The surface this binder covers takes in both ends of the target chain, a few neighbouring strand residues and one side of a helix, and it mixes hydrophobic side chains with polar and charged ones. It belongs to a VapC family toxin of a type II toxin-antitoxin system from Chloroflexota.

Here is the target, possibly one domain of the full protein: MTRYLSDTHTLLWYVTANPALTAATRAVIQDRENQVFISAASIWEISIKQRLGKMSPLPEEPDQLLSNAGLLKLDITVEHAMLAGQLPLLHRDPFDRMLVAQAQIENLILITHDEDIGKYDVPTLWL

And here is the starting minibinder, 91 residues long: QQREMSEVEMAILAIRFFIRQIRQARRLKERYGDDLSEAAVEKYYDQYSRMFDAVFDAIRRQSPGPSPLLARLFRAMKSLFKRFLLRLFRR

The two are predicted to dock like this:
């Protein structure tokens, strides 16, 4: 059983069936042998973008959406926040730095198309 | 719903995944250099070895039949990655 953390774009592409998510990567997320987590940081980022008019409303409330999709929730801890704040600014997006910190602390493989995240000490997957 | 992948398409995915892992390991060496202990390098190899197996299974499931060439490719890539890591972080 392999444990993954999805980035925000991957979550959105998954729940909207967007073809930007490759079939091979979608298969990893759909595989019952895998655990795929969604960070509260991704939900926070989505909420901001919706408020700014940059994103349509999600079809369901976040808890329901994740549960129906078979996705697990990952809360942000004080430890996550401290590490995220200490990461070098190799990636300017603070939400992505939080995901990196959480993946490092929780030993998760980060599902992301973003090669700039690969500059951090975290294993990444994109097929 | 899901289209079948040719053996060539599966190999391309596998090679692209391998190249991404090589690039990431080089960036870790550039950033942390000799600060990584032997135990940390072993942890990286173990983690990526399990990830290679998971990726192989994910790619293989997108084909209806056995994929013996893909299996050989993945074993070769795992062996190459191990040797690469040992050279990259050797003092």
């Amino acid at each position: 059983m392999t444990r993954y953390l999805s980035d925000t774009h991957t979550l959105l592409w998954y729940v909207t069936a967007n073809p930007a998510l490759t079939a091979a990567t979608r298969a990893v997320i759909q595989d019952r042998e895998n655990q795929v987590f969604i960070s509260a940081a991704s939900i926070w980022e989505i909420s901001i973008k919706q408020r700014l008019g940059k994103m349509s409303p999600l079809p369901e409330e976040p808890d329901q959406l994740l549960s129906n999709a078979g996705l697990l929730k990952l809360d942000i801890t004080v430890e996550h926040a401290m590490l995220a704040g200490q990461l070098p600014l190799l990636h300017r997006d603070p939400f992505d730095r939080m995901l990196v910190a959480q993946a490092q602390i929780e030993n998760l493989i980060l599902i992301t198309h973003d090669e700039d995240i690969g500059k951090y000490d975290v294993p990444t997957l994109w097929l | 719903q899901q289209r079948e992948m040719s053996e060539v398409e599966m190999a391309i995915l596998a090679i692209r995944f391998f190249i991404r892992q090589i690039r990431q390991a080089r960036r870790l060496k550039e950033r942390y250099g000799d600060d990584l202990s032997e135990a940390a390098v072993e942890k990286y190899y173990d983690q990526y070895s399990r990830m290679f197996d998971a990726v192989f299974d994910a790619i293989r499931r997108q084909s209806p039949g056995p994929s013996p060439l893909l299996a050989r490719l993945f074993r070769a890539m795992k062996s190459l990655f191990k040797r690469f890591l040992l050279r990259l972080f050797r003092r």

Nobody has measured binding here, so every structure and outcome we discuss is a computed prediction. Each variant puts substitutions into the best binder so far, which we call the template, and is compared with it.

## Variant 1: A58->M

We begin in the binder's second helix. The starting design has no reliable placement on the target, so we cannot say what A58 touches. The A58->M variant is predicted to leave the binder less able to bind. Its placement is uncertain too, and no contact explains the result.

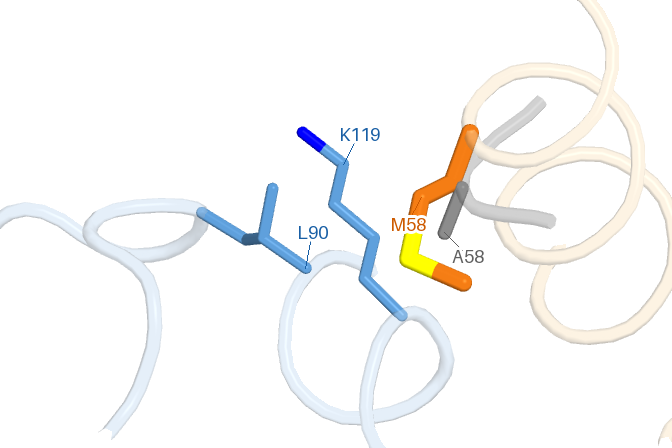
A58->M near target L90 and K119, with the old binder laid onto the new pose, the old side chain gray, the new one orange and target residues blue. Here and below, any dashes link polar atoms that lie close in one sampled model; some don't hold up in repeat predictions, and the text doesn't count them.

## Variant 2: R20->H + Y48->H

Next, each of the first two helices receives a histidine, replacing residues whose partners are unknown. The pair likely disfavors complex formation. With no dependable pose, we cannot assign contacts to either histidine.

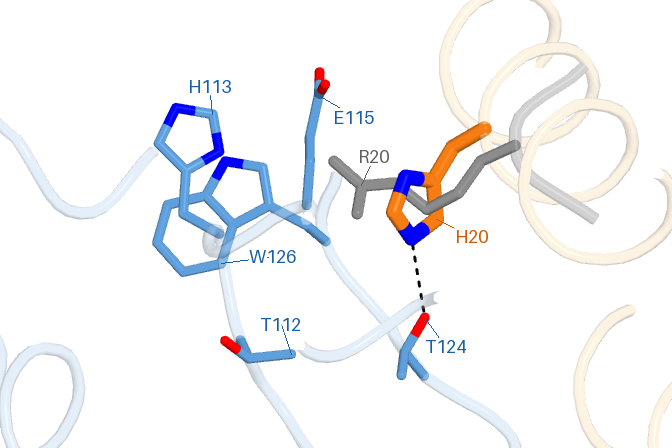
R20->H with target T112, H113, E115, T124 and W126.

## Variant 3: R16->A

Here a first-helix arginine, with no established contacts, is trimmed to alanine. Predicted affinity falls relative to the template. A positive charge is gone, but we cannot tell whether that is the cause.

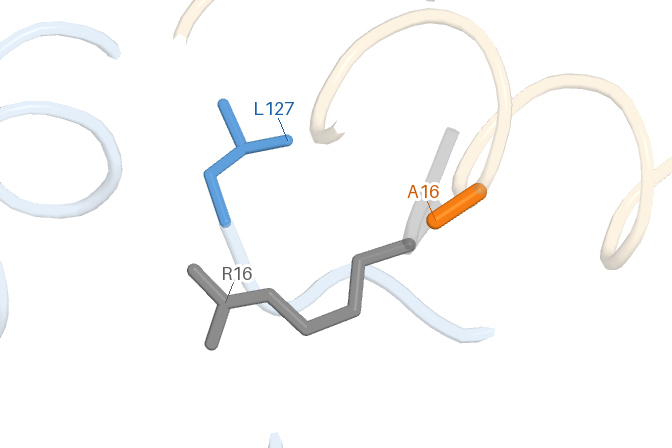
R16->A with target L127.

## Variant 4: R20->N

We return to binder R20, still without a known partner, and try asparagine. Modelled binding is weaker than the template's. Both variants lacking this arginine fare worse, which hints that it is useful, though neither shows how.

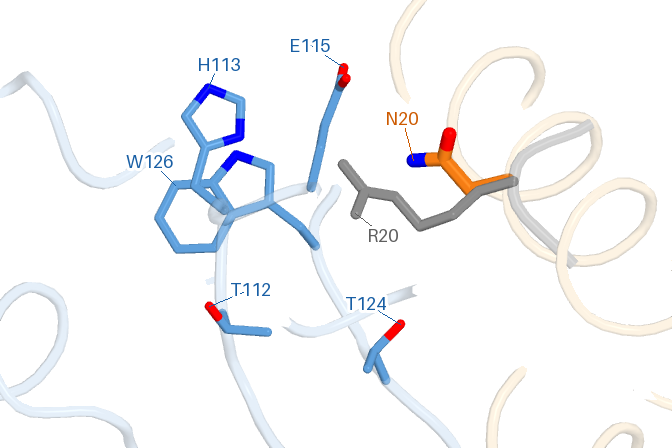
R20->N with target T112, H113, E115, T124 and W126.

## Variant 5: Q21->H + M51->T

Binder Q21 lies in the first helix and M51 in the second, neither yet located against the target. This variant is predicted to bind less well. Threonine suits helices less than methionine does, but that is only a possible reason, since the binder's placement remains unresolved.

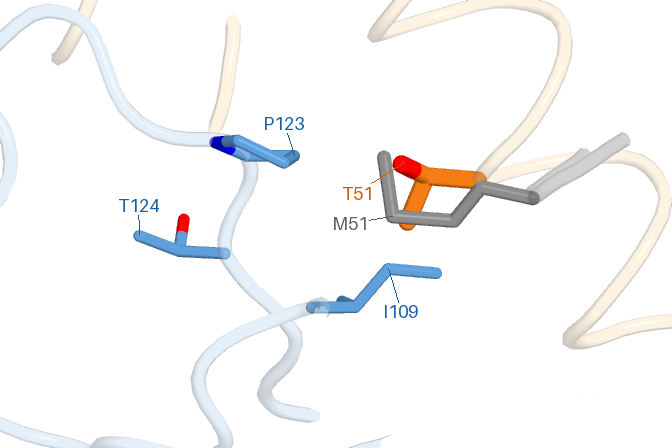
M51->T with target I109, P123 and T124.

## Variant 6: L13->F + Q24->R

These substitutions add an aromatic ring and a charge to the first helix, at positions with undefined contacts. Together they likely disfavor complex formation. The structure is too uncertain to say why.

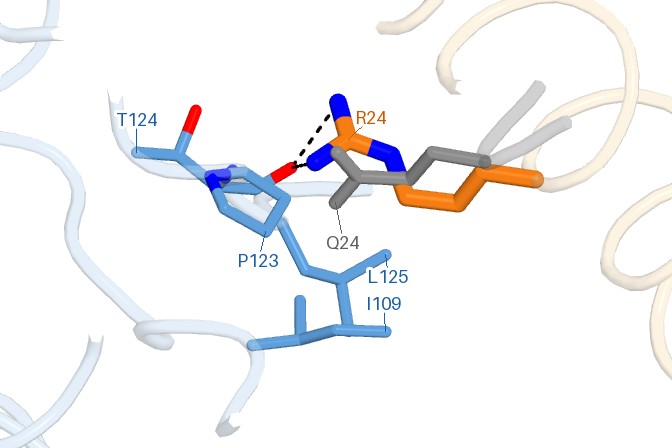
Q24->R near target I109, P123, T124 and L125, with the old binder laid onto the new pose.

## Variant 7: Q2->F

Binder Q2 sits in the opening loop, with no partner we can trust. With phenylalanine there, computed affinity falls. Again, we have no contacts to interpret.

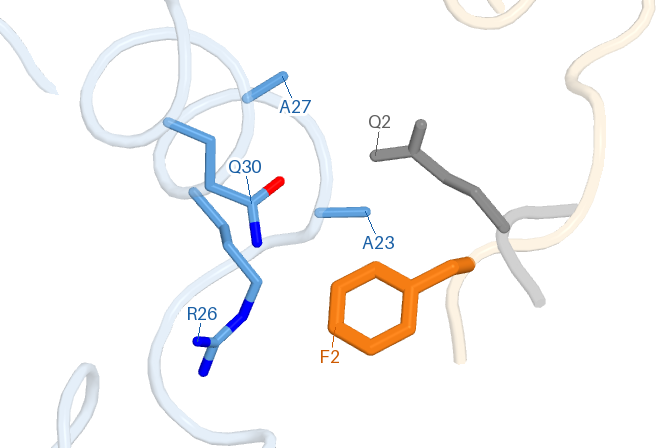
Q2->F with target A23, R26, A27 and Q30.

## Variant 8: R61->F

Now phenylalanine replaces a second-helix arginine whose target neighbours are unknown. Binding is predicted to be weaker than the template's. The binder still finds no definite site, so the cause stays open.

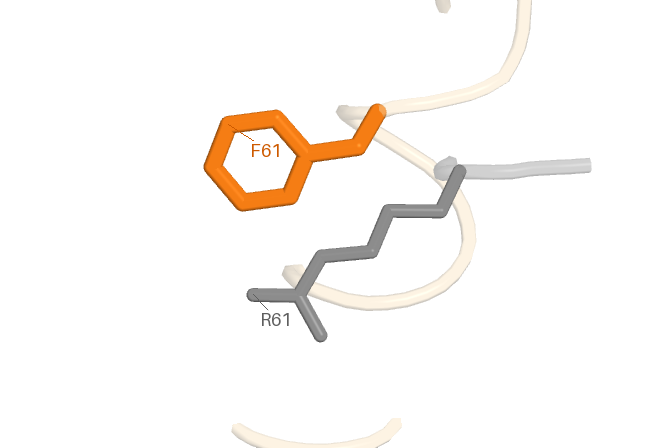
R61->F, with the old binder laid onto the new pose and no target residue close enough to draw.

## Variant 9: F17->Y + R61->A

We add a hydroxyl in the first helix and shorten R61 in the second, again without known contacts. The variant is expected to be less able to bind, for reasons its unsettled pose cannot reveal. Our template remains the starting design.

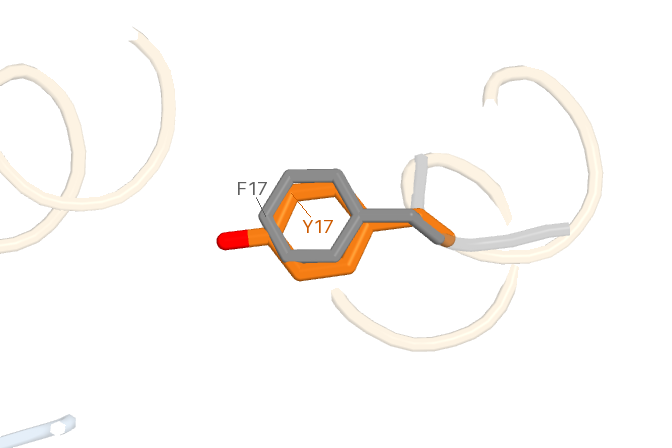
F17->Y, with the old binder laid onto the new pose and no target residue near enough to show.

## Variant 10: Y44->R

Binder Y44, in the second helix and with no assignable partner, becomes arginine. This likely favors complex formation by a wide margin. We now have a credible pose, in which R44 forms a salt bridge with target D121. Pairing with that loop carboxylate plausibly helps fix the binder's position. This variant becomes the template.

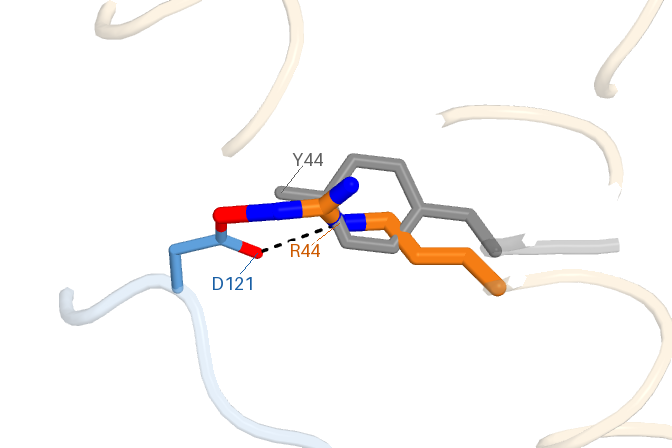
Y44->R with target D121.

## Variant 11: K43->R + D57->R

Along the second helix, binder K43 only grazes target N107, and binder D57 only grazes target D31. With arginine at both positions, predicted affinity rises sharply.

R43 makes no lasting target contact. R57, however, forms salt bridges with target D31 and E33, rests against E33 and hydrogen bonds to N34. Binder V55 also settles against target L125, and binder Q62 against target A23. Reversing a negative charge beside two acidic residues is the likeliest explanation, although neither substitution is tested alone. We carry both forward.

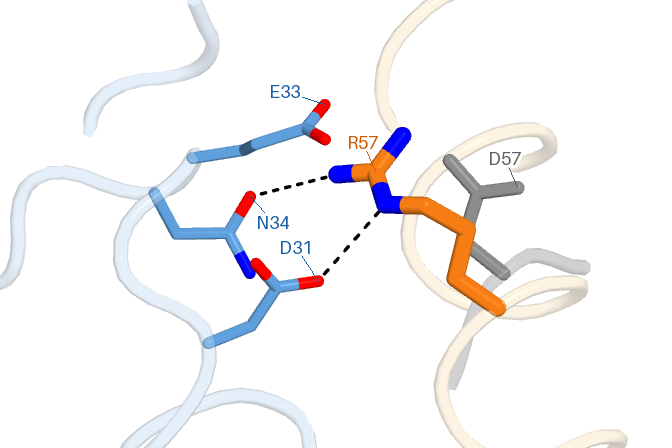
D57->R with target D31, E33 and N34.

## Variant 12: Q47->S

Binder Q47, in the second helix, hydrogen bonds to the backbone of target N107 and lies against target I109 and P123. With serine, modelled binding is far weaker than the template's.

S47 scarcely reaches I109 and P123, and the hydrogen bond is gone. Binder Q2, L13 and Y48 also lose their packing with target A23, L127 and P123, respectively. Serine is polar, but seems too short for this job.

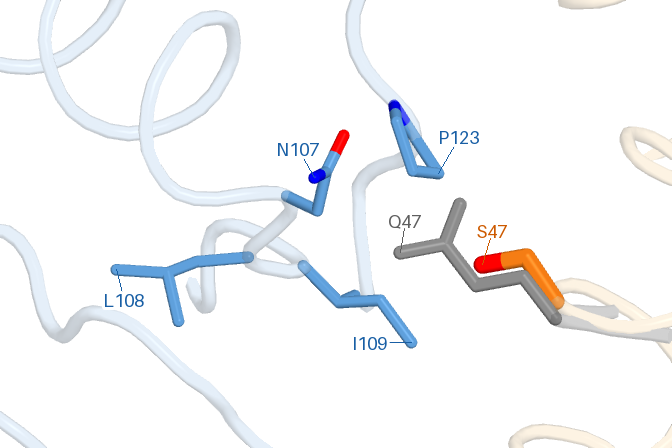
Q47->S with target N107, L108, I109 and P123.

## Variant 13: F17->Y

This first-helix substitution now comes alone, where F17 nestles against target L125 and L127. It is expected to leave the binder much less able to bind.

Y17 keeps only L127. Binder L13 loses that same leucine, and binder Q21 and Q47 lose their hydrogen bonds to the target backbone at T124 and N107. A hydroxyl is costly to bury among leucines, and accommodating it may shift the wider interface.

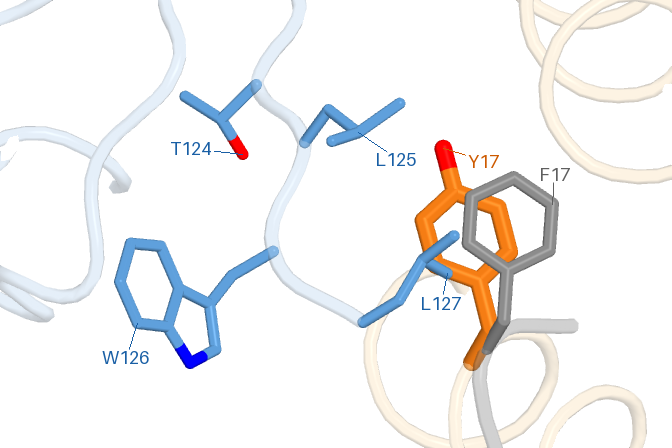
F17->Y with target T124, L125, W126 and L127.

## Variant 14: Q47->M + A58->V

Binder Q47 has its backbone bond to target N107 and its packing with I109 and P123, while binder A58 sits against A27 and V28 on the target helix. Replacing both likely disfavors complex formation strongly.

M47 touches target N107, L108 and P123 without the hydrogen bond, and V58 keeps alanine's partners. Binder R31 and Y32 gain contacts with target K119 and Y120, but binder Q2 and Q62 leave target A23, and binder V55 leaves target L125. Both replacements of Q47 lose its bond, suggesting that the amide matters, though valine's bulk could also contribute here.

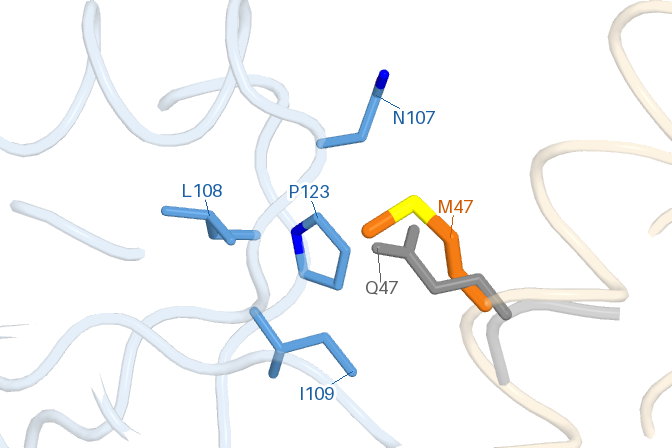
Q47->M with target N107, L108, I109 and P123.

## Variant 15: R50->Y

Binder R50, in the second helix, just brushes target T2. With tyrosine, predicted affinity stays about level. Y50 packs against T2, while binder Q2 loses target A23. These small changes may offset each other or simply matter little, and we keep the existing template.

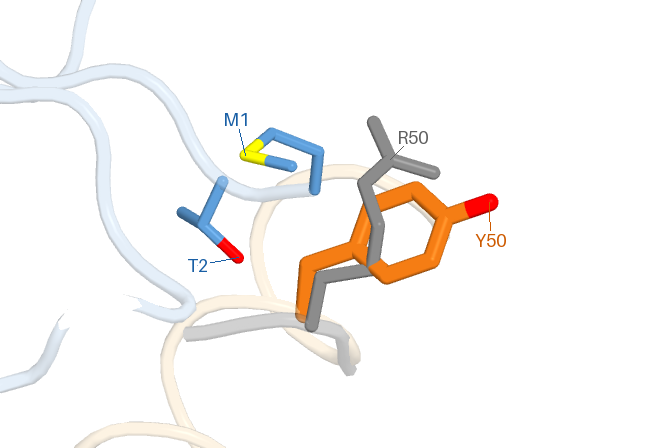
R50->Y with target M1 and T2.

## Variant 16: A54->S

One helical turn along, binder A54 makes only glancing contact with target Y4, V28 and N34. With serine, computed binding is stronger than the template's.

S54 fits against target T2 and Y4 and hydrogen bonds to Y4, while the backbone of binder R50 gains a hydrogen bond to T2. A small hydroxyl apparently finds a polar partner here without crowding the strand. This becomes our template.

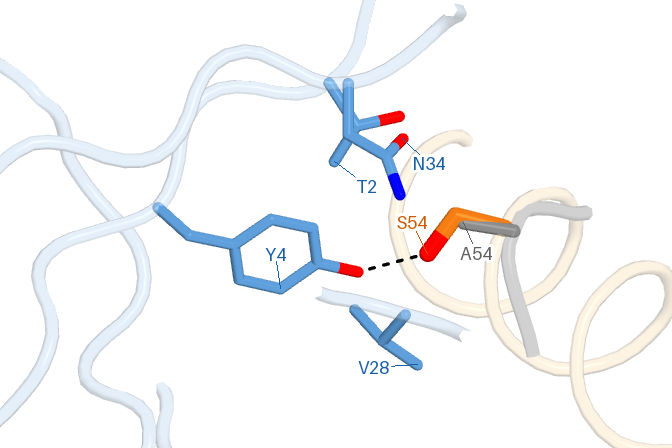
A54->S with target T2, Y4, V28 and N34.

## Variant 17: R50->S + M51->K

Binder R50 now has that backbone bond to target T2, and its neighbour M51 lies on target I109 and L125. The double variant is predicted to be far less able to bind.

S50 keeps the backbone bond and adds another hydrogen bond to T2. K51 retains I109 and bonds to the backbone of target T124, but gives up L125. Binder Q21 loses its own bond to T124, and binder Q47 and Y48 come away from target P123. Putting a charge on a hydrophobic patch is a plausible cause, though we cannot separate it from the loss of arginine.

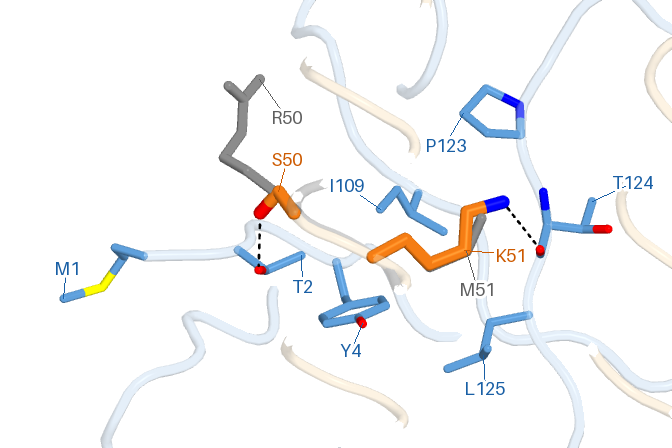
R50->S + M51->K with target M1, T2, Y4, I109, P123, T124 and L125.

## What this target wants

The best design overall is variant 16, carrying K43->R + Y44->R + A54->S + D57->R. It is predicted to bind far better than the start, with a confidently modelled interface.

Here is its sequence: QQREMSEVEMAILAIRFFIRQIRQARRLKERYGDDLSEAAVERRYDQYSRMFDSVFRAIRRQSPGPSPLLARLFRAMKSLFKRFLLRLFRR

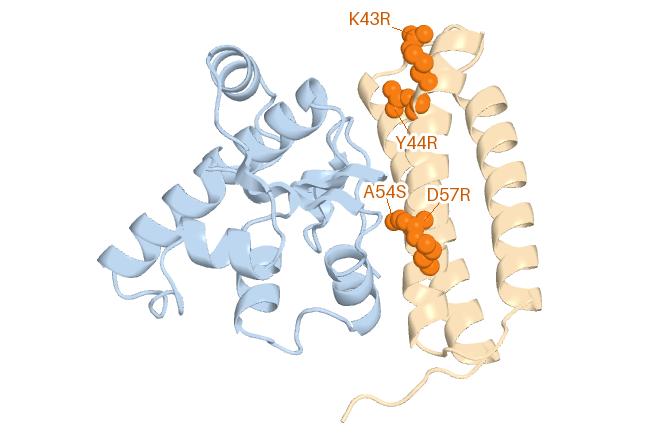
The whole final complex, with the target pale blue, the binder pale orange and side chains that differ from the start as orange spheres.

The predictions favor arginines facing two acidic sites: binder position 44 at target D121, and position 57 at target D31 and E33. Binder R43 arrives with R57 and has no demonstrated role of its own.

They also favor hydrophobic cover for target I109, L125 and L127, supplied by binder L13, F17, M51 and V55. Around that patch, polar groups appear to need suitable reach: glutamine at binder 47 for the backbone of target N107, and a small serine at binder 54 for target Y4. Binder R20, Q21 and Q24 add hydrogen bonds to the target's terminal loop.

The modelled results argue against shortening binder Q47 or adding a hydroxyl to F17. More tentatively, because those substitutions come in pairs, they discourage methionine at 47, lysine at 51, an acid at 57 and extra bulk at 58. And since a new contact can come with losses elsewhere, they favor substitutions that add an interaction while leaving the rest of the interface in place.